A methionine on one of the target's helices lies at the heart of this binding site, with a valine and a histidine just beyond it and a phenylalanine on a nearby loop. The target is an isochorismatase family protein from Actinomycetes, and its partner is a 76-residue minibinder. All structures and binding outcomes here are computed predictions, with no assay behind them.

Target sequence: MFDRILDPTGLSVRPTNVAVAARRVPSLAGARVGLLNNTKRNAAQLLTELGDLLRDRYGAVVTIQRTKPHVAFPVDEPMLKEIAAVSDVVITGVGDCGSCSASAAADGIAFERAGIPAAVIVSDAFEVTARAMAGVHGDESFELLLTPHPVAVLNAEQVAERATELVADVANRVCELAR

Starting binder: GIKMKELTLKTKDGRELKAMILKADDGYAMFTLDDDSTFVKVSEDLTVSVEDDGKLYDVELTEESRKELEKVIKEL

Here is the predicted structure of the unmutated complex.
């Protein structure tokens, strides 16, 4: 049982007792964007659509997209380092359930502590669980981007529309001077 | 890295929580093994809250489960 849940590489994120927020980027033009897909239905499309909009509207460059092996657990250290090495900002999500909203918050905090501004997307029904996880990480007021629940049942056109509704908020979370 | 342990907790109202617990800065988080969507929070004072439809509800553990939780937490 225990071994079936754990990735052979293990979960290696260890947050500190002090909340540390990364410096926002001064501009998204030429900024490298990392995408972390938590495997919830429609998360991959939503993140891809957001990356395309950041490219097309803000001049950003998507440099990496990765998928967590387990929706419920925080991102492991090797994957966190891989994304952080080539990203100026990260978009991650979607927190559309209790455990996945909690782990998305933990992921966002882990990226911020590694020096990478993170936009964390959570559906509004699961704000409480995301904030509860942020609280156990010492950062209860961690900024989340909320979207109407559920995301999982949206069709492809609705997901693209949702990305359009979110992209300005994503830019404002990770950038000092969003365009 | 993050230390995690598996445990099974029984609540006084008859729930069984088979879960993985991990240590964080200001408490513990727990994820159920049977349903990977449910979140369980364990605070520093060992208050256990179980998620239901996006909300957290405090639960009381059986005395046996409370003692097991205290033991596992000391190992984290």
């Amino acid at each position: 049982m225990f071994d079936r849940i754990l990735d052979p590489t293990g979960l290696s994120v260890r947050p500190t007792n002090v909340a540390v927020a990364a410096r926002r980027v001064p501009s998204l033009a030429g900024a490298r964007v990392g995408l972390l897909n938590n495997t919830k239905r429609n998360a991959a499309q939503l993140l891809t659509e957001l990356g395309d909009l950041l490219r097309d509207r803000y001049g950003a460059v998507v440099t990496i997209q990765r998928t967590k092996p387990h929706v419920a657990f925080p991102v492991d250290e090797p994957m966190l380092k891989e994304i952080a090495a080539v990203s100026d900002v990260v978009i991650t999500g979607v927190g559309d359930c209790g455990s996945c909203s909690a782990s998305a918050a933990a992921d966002g905090i882990a990226f911020e502590r590694a020096g990478i501004p993170a936009a964390v997307i959570v559906s509004d029904a699961f704000e409480v669980t995301a904030r509860a996880m942020a609280g156990v990480h010492g950062d209860e007021s961690f900024e989340l981007l909320l979207t109407p629940h559920p995301v999982a049942v949206l069709n492809a056109e609705q997901v693209a529309e949702r990305a359009t509704e979110l992209v300005a908020d994503v830019a404002n979370r990770v950038c000092e001077l969003a365009r | 890295g993050i230390k995690m342990k598996e445990l099974t907790l029984k609540t006084k109202d008859g729930r069984e929580l088979k879960a993985m617990i991990l240590k964080a800065d200001d408490g513990y988080a727990m994820f159920t093994l049977d349903d990977d969507s449910t979140f369980v929070k364990v605070s520093e004072d060992l208050t256990v809250s179980v998620e239901d439809d996006g909300k957290l509800y405090d639960v009381e553990l059986t005395e046996e489960s409370r003692k097991e939780l205290e033991k596992v937490i000391k190992e984290l």

The binder rests A29, F31 and F39 against that methionine, M133, while its M20 and F31 meet target F73. A binder loop carrying D25 and D26 makes backbone hydrogen bonds with target V136, and another carrying D36 and S37 reaches target G98 and S99. Each candidate makes one substitution in the parent, meaning the best design so far.

## Candidate 1: T38S

Relative to the parent, T38S is predicted to bind worse. Binder T38 is a loop residue that only grazes target S99. Serine, a methyl group smaller, brushes target G98 instead, and the binder adopts a different pose. Such faint contacts do not explain the loss, and the starting design remains the parent.

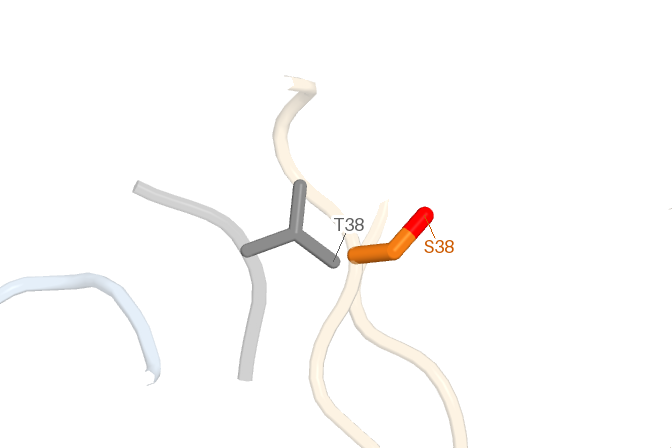
T38S with the old binder laid onto the new pose, the old side chain gray and the new one orange; target residues, blue in close-ups, are too distant to appear here. In every panel, a dashed line is a polar contact in that particular model; a bond that most other predictions lack is treated as absent in the text.

## Candidate 2: G27A

What G27A does to predicted binding is reduce it sharply. G27, on the binder's third strand, lightly touches target V136, and with alanine there the binder has no reliable placement. Glycine may be needed for a tight space or for backbone angles that other residues resist. G27 stays.

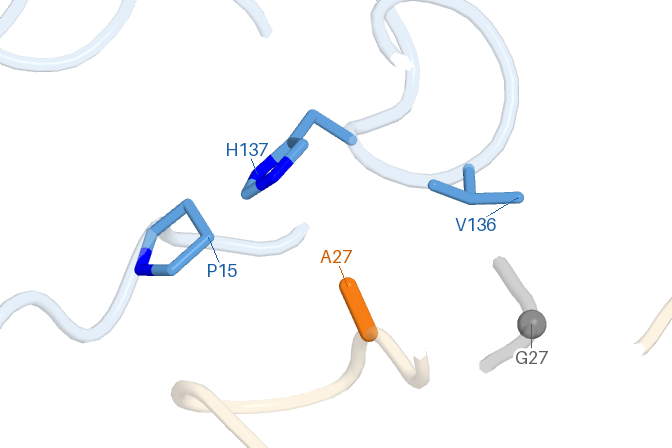
G27A laid onto the parent's pose, with target P15, V136 and H137.

## Candidate 3: F39W

F39W comes out as probably far looser than the parent. On the binder's fourth strand, F39 nestles against target G98, A102, T129, A132 and M133. The tryptophan variant has no dependable pose, which suggests that this patch is particular about shape and cannot take the larger ring system. The parent is unchanged.

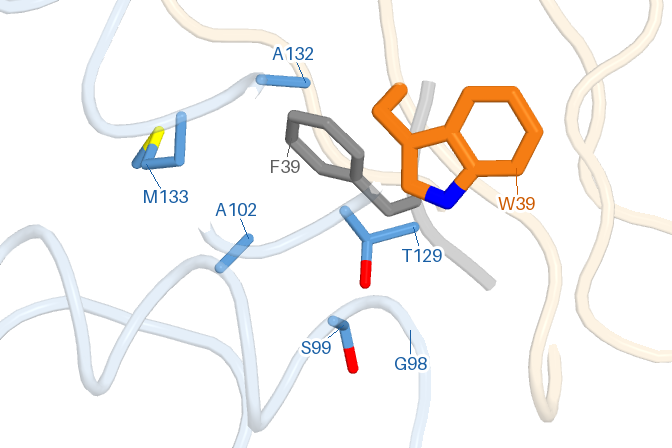
F39W laid onto the parent's pose, among target G98, S99, A102, T129, A132 and M133.

## Candidate 4: K5V

The K5V form of the binder is predicted to grip the target much less tightly. K5, on the binder's first strand, makes no lasting contact with the target, yet valine leaves the binding pose uncertain. The contacts offer no explanation, though an effect on the binder's own fold is possible. The lysine is kept.

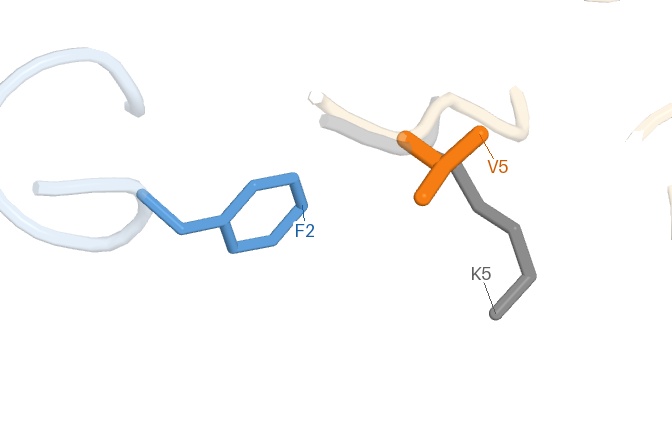
K5V laid onto the parent's pose, with target F2.

## Candidate 5: D26N

Taken on its own, D26N appears to favor binding in the prediction. Binder D26 lies against target V136 and G138 and shares a backbone hydrogen bond with V136. Asparagine keeps the V136 interactions and gives up the G138 contact, so no new interaction accounts for the gain. Perhaps a neutral amide sits more comfortably than a negative charge beside the target's backbone carbonyls. D26N is carried forward.

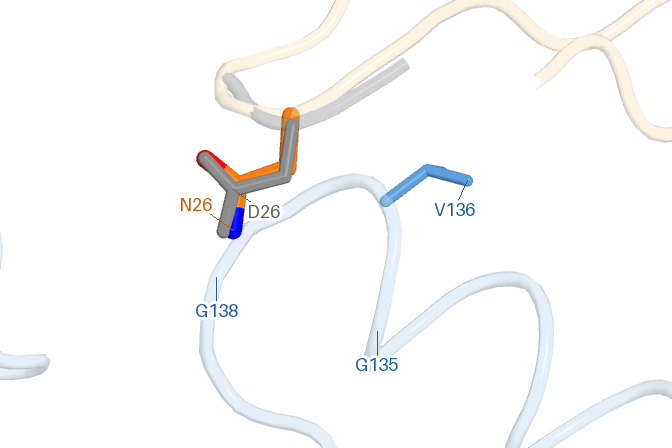
D26N beside target G135, V136 and G138.

## Candidate 6: F39I

Compared with the new parent, F39I is expected to bind far worse. Here binder F39 contacts target G98, A102, T129 and M133, whereas the isoleucine variant cannot be placed with confidence. Hydrophobicity alone seems insufficient, since a shorter, branched side chain is a poor copy of a flat ring. F39 stays.

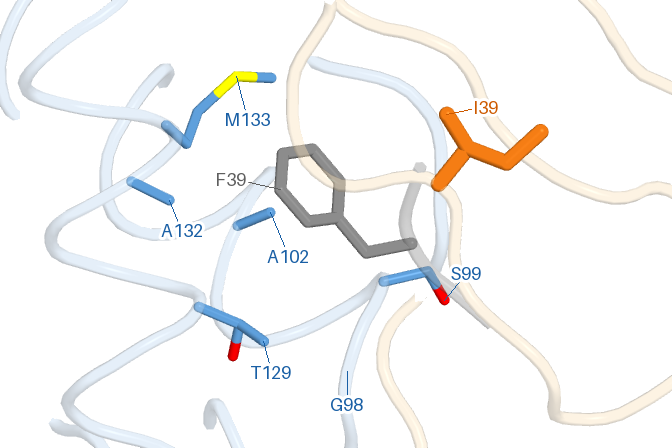
F39I laid onto the parent's pose, with target G98, S99, A102, T129, A132 and M133.

## Candidate 7: G27A

The computed effect of G27A, now alongside N26, is a large drop in binding. Glycine's light touch on target V136 disappears, alanine finds no stable partner, and the pose shifts. Binder A24 comes away from target V136 and H137, and binder I2 from target P74. One added methyl group seems enough to disturb how the sheet sits, and the substitution is set aside.

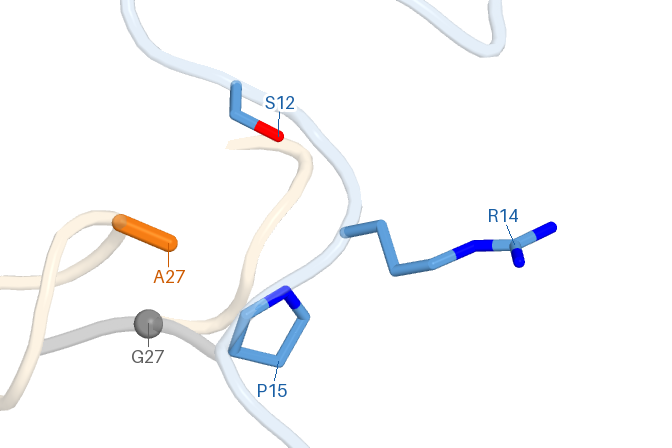
G27A with the old binder laid onto the new pose, near target S12, R14 and P15.

## Candidate 8: F39G

F39G registers as probably much looser than the parent. Removing the ring removes its packing against target G98, A102, T129 and M133. Glycine merely skims target C97 and G98, and the binder sits in a different pose, suggesting that the phenylalanine helps set its orientation. The parent stands.

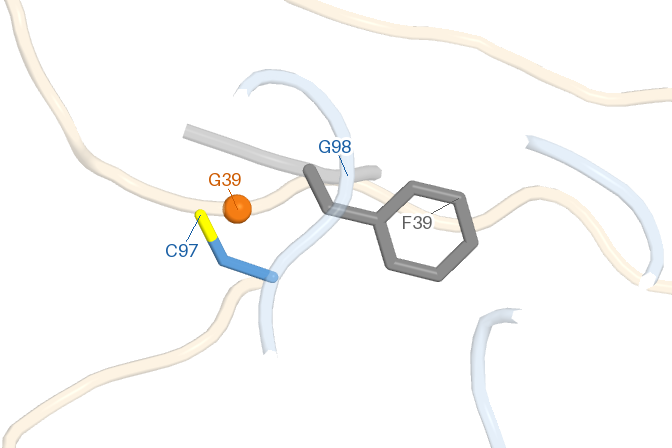
F39G with the old binder laid onto the new pose, near target C97 and G98.

## Candidate 9: L22R

With L22R, the binder is modelled as holding the target far less tightly. L22, on the binder's second strand, leans on target P74. Arginine keeps that contact and adds a hydrogen bond to target H137, while binder N26 gains one to the backbone of target G135.

Packing is lost elsewhere, however, as binder I2, A24 and F31 part from target P74, H137 and S99, respectively. Fitting a long, charged side chain here may cost more than the hydrogen bonds return. The arginine is not kept.

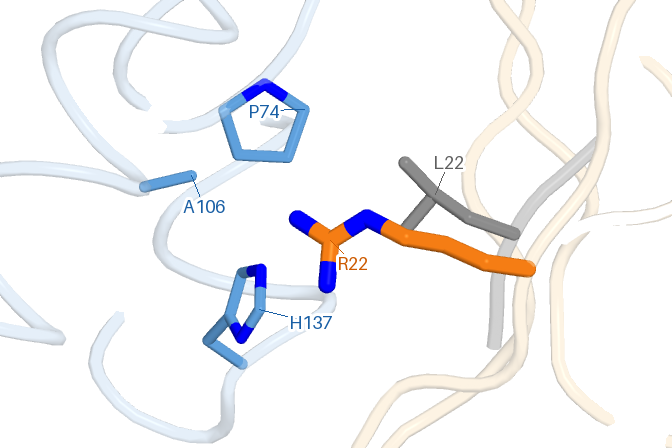
L22R with target P74, A106 and H137.

## Candidate 10: D36T

By itself, D36T appears roughly neutral for predicted binding. Binder D36 hydrogen-bonds to target S99 through its backbone, which threonine also does. The new side chain picks up a contact with target H70, while binder I2 loses target P74, and these changes may offset each other. The parent keeps D36.

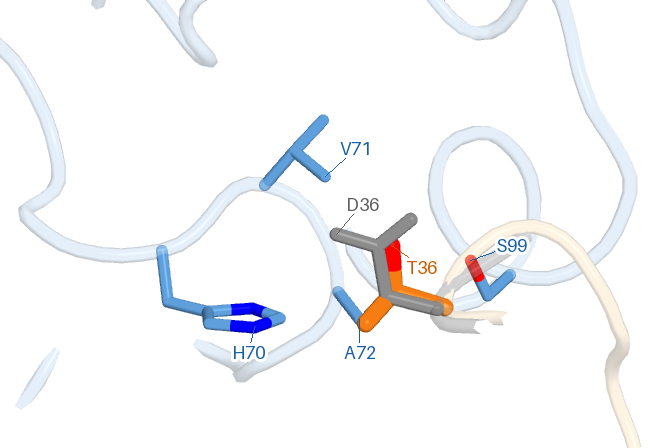
D36T with target H70, V71, A72 and S99.

## Candidate 11: A19G

Relative to the parent, A19G is predicted to bind better. Neither alanine nor glycine at this position on the binder's second strand makes a persistent target contact, so the effect is presumably indirect. Binder F31 gains packing against target A102 and S103, while binder I2, D36 and S37 lose their links to target P74, S99 and C97, respectively. Glycine may let the sheet adjust so that F31 settles against the helix. A19G joins D26N in the parent.

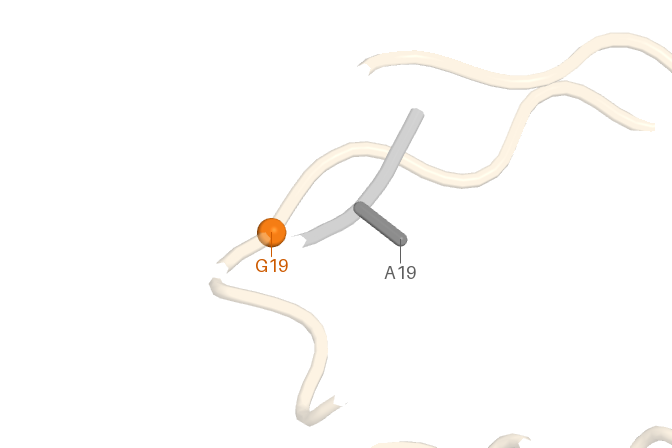
A19G, with no target residue near enough to be drawn.

## Candidate 12: F39S

What F39S does to computed binding is weaken it greatly. In this parent, binder F39 covers target A102, T129 and M133, and with small, polar serine no trustworthy pose emerges. Together with tryptophan, isoleucine and glycine, this points to a patch matched to phenylalanine in both size and shape. F39 is retained.

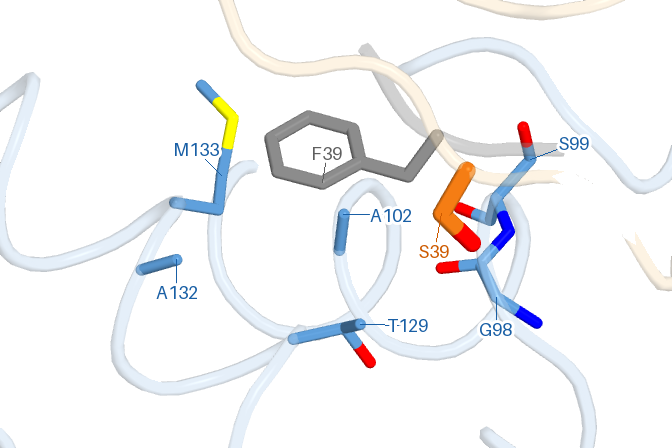
F39S laid onto the parent's pose, with target G98, S99, A102, T129, A132 and M133.

## Candidate 13: L22Y

L22Y comes out of the prediction as probably tighter than the parent. Tyrosine preserves leucine's contact with target P74, and it both packs against and hydrogen-bonds to target H137. Binder I2 regains target P74 and binder N26 bonds to the backbone of target G135, although binder S37 loses its backbone-to-backbone bond with target S99.

Arginine at this position produced hydrogen bonds to the same partners, so those alone are unlikely to explain the gain. The difference is plausibly a neutral ring that lies against H137 without dislodging neighboring contacts. L22Y is carried forward.

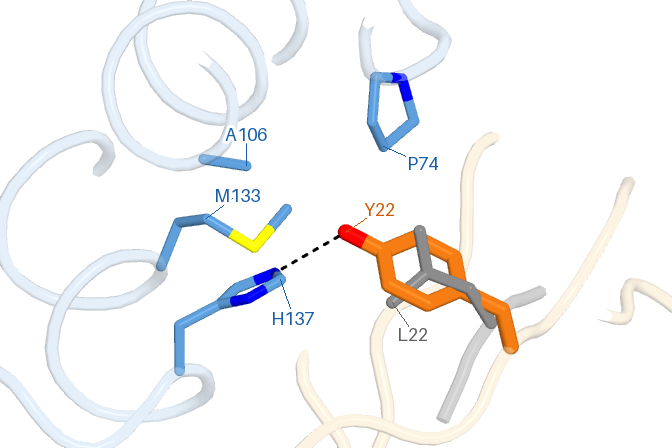
L22Y with target P74, A106, M133 and H137.

## Candidate 14: D25G

The D25G form is expected to grip the target far more weakly. Binder D25 forms a salt bridge with target R113, shares a backbone hydrogen bond with V136 and rests against H137. Glycine manages only glancing contact with target T16, N17, V136 and H137.

Nearby, binder Y22 lets go of target H137, and binder A24 of target V136. New contacts from binder D36 and S37 to target H70, S99 and C97 evidently do not compensate. The aspartate seems to anchor this whole edge of the interface, and it stays.

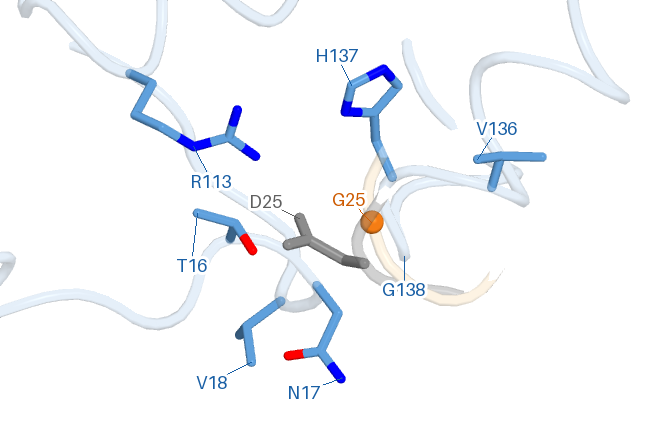
D25G with target T16, N17, V18, R113, V136, H137 and G138.

## Candidate 15: E51R

Taken alone, E51R appears to strongly disfavor predicted binding. E51, on the binder's fifth strand, sits against target G98 and T129, and the arginine variant has no well-defined pose. No salt bridge with the target is lost, so the contacts leave it unclear whether extra bulk or reversed charge is responsible. The parent keeps E51.

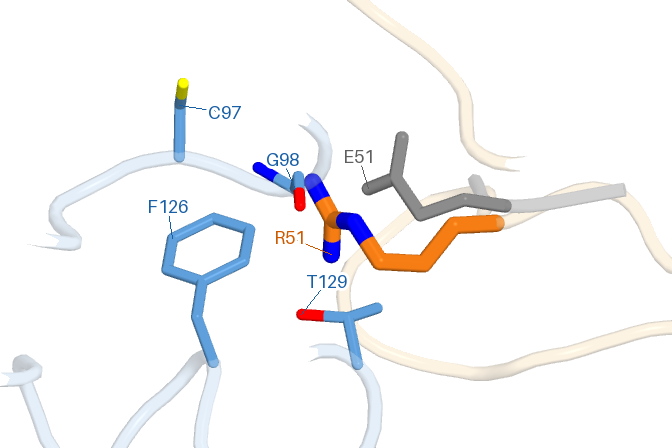
E51R laid onto the parent's pose, with target C97, G98, F126 and T129.

## The best design and what the target wants

The best design is candidate 13, which carries A19G, L22Y and D26N. It ranks far above the start in predicted binding, and its interface is modelled with confidence.

Final binder: GIKMKELTLKTKDGRELKGMIYKADNGYAMFTLDDDSTFVKVSEDLTVSVEDDGKLYDVELTEESRKELEKVIKEL

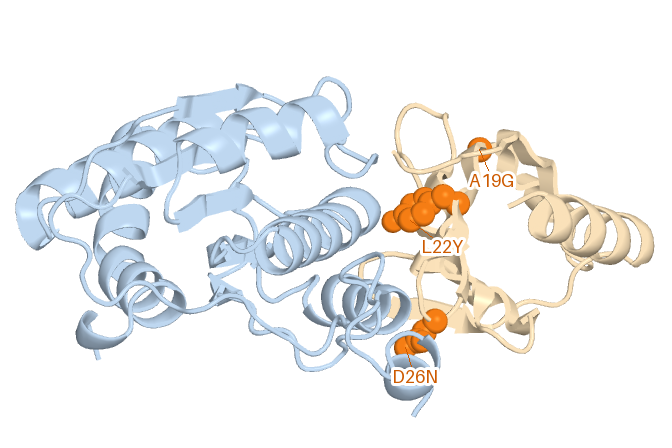
The final complex, with the target pale blue, the binder pale orange and the side chains that differ from the start as orange spheres.

The predictions favor a binder that presents a hydrophobic sheet face to target M133, using A29, F31 and F39. Binder M4, M20, F31 and L33 gather around target F73, though these positions were not varied. Position 39 calls for phenylalanine, with the larger, branched, small and polar replacements all faring far worse.

Around target V136 and H137, the predictions favor tyrosine at binder position 22 to span target P74 and H137, aspartate at 25 to pair with target R113, and neutral asparagine at 26. Glycine is preferred to alanine at binder positions 19 and 27, while position 36 accepts either aspartate or threonine.

The changes to avoid in the binder are arginine at 22 or 51, removal of the D25 side chain, serine at 38 and valine at 5. Even residues with little target contact can shift predicted binding, and an added hydrogen bond seems to help only when the packing around it survives.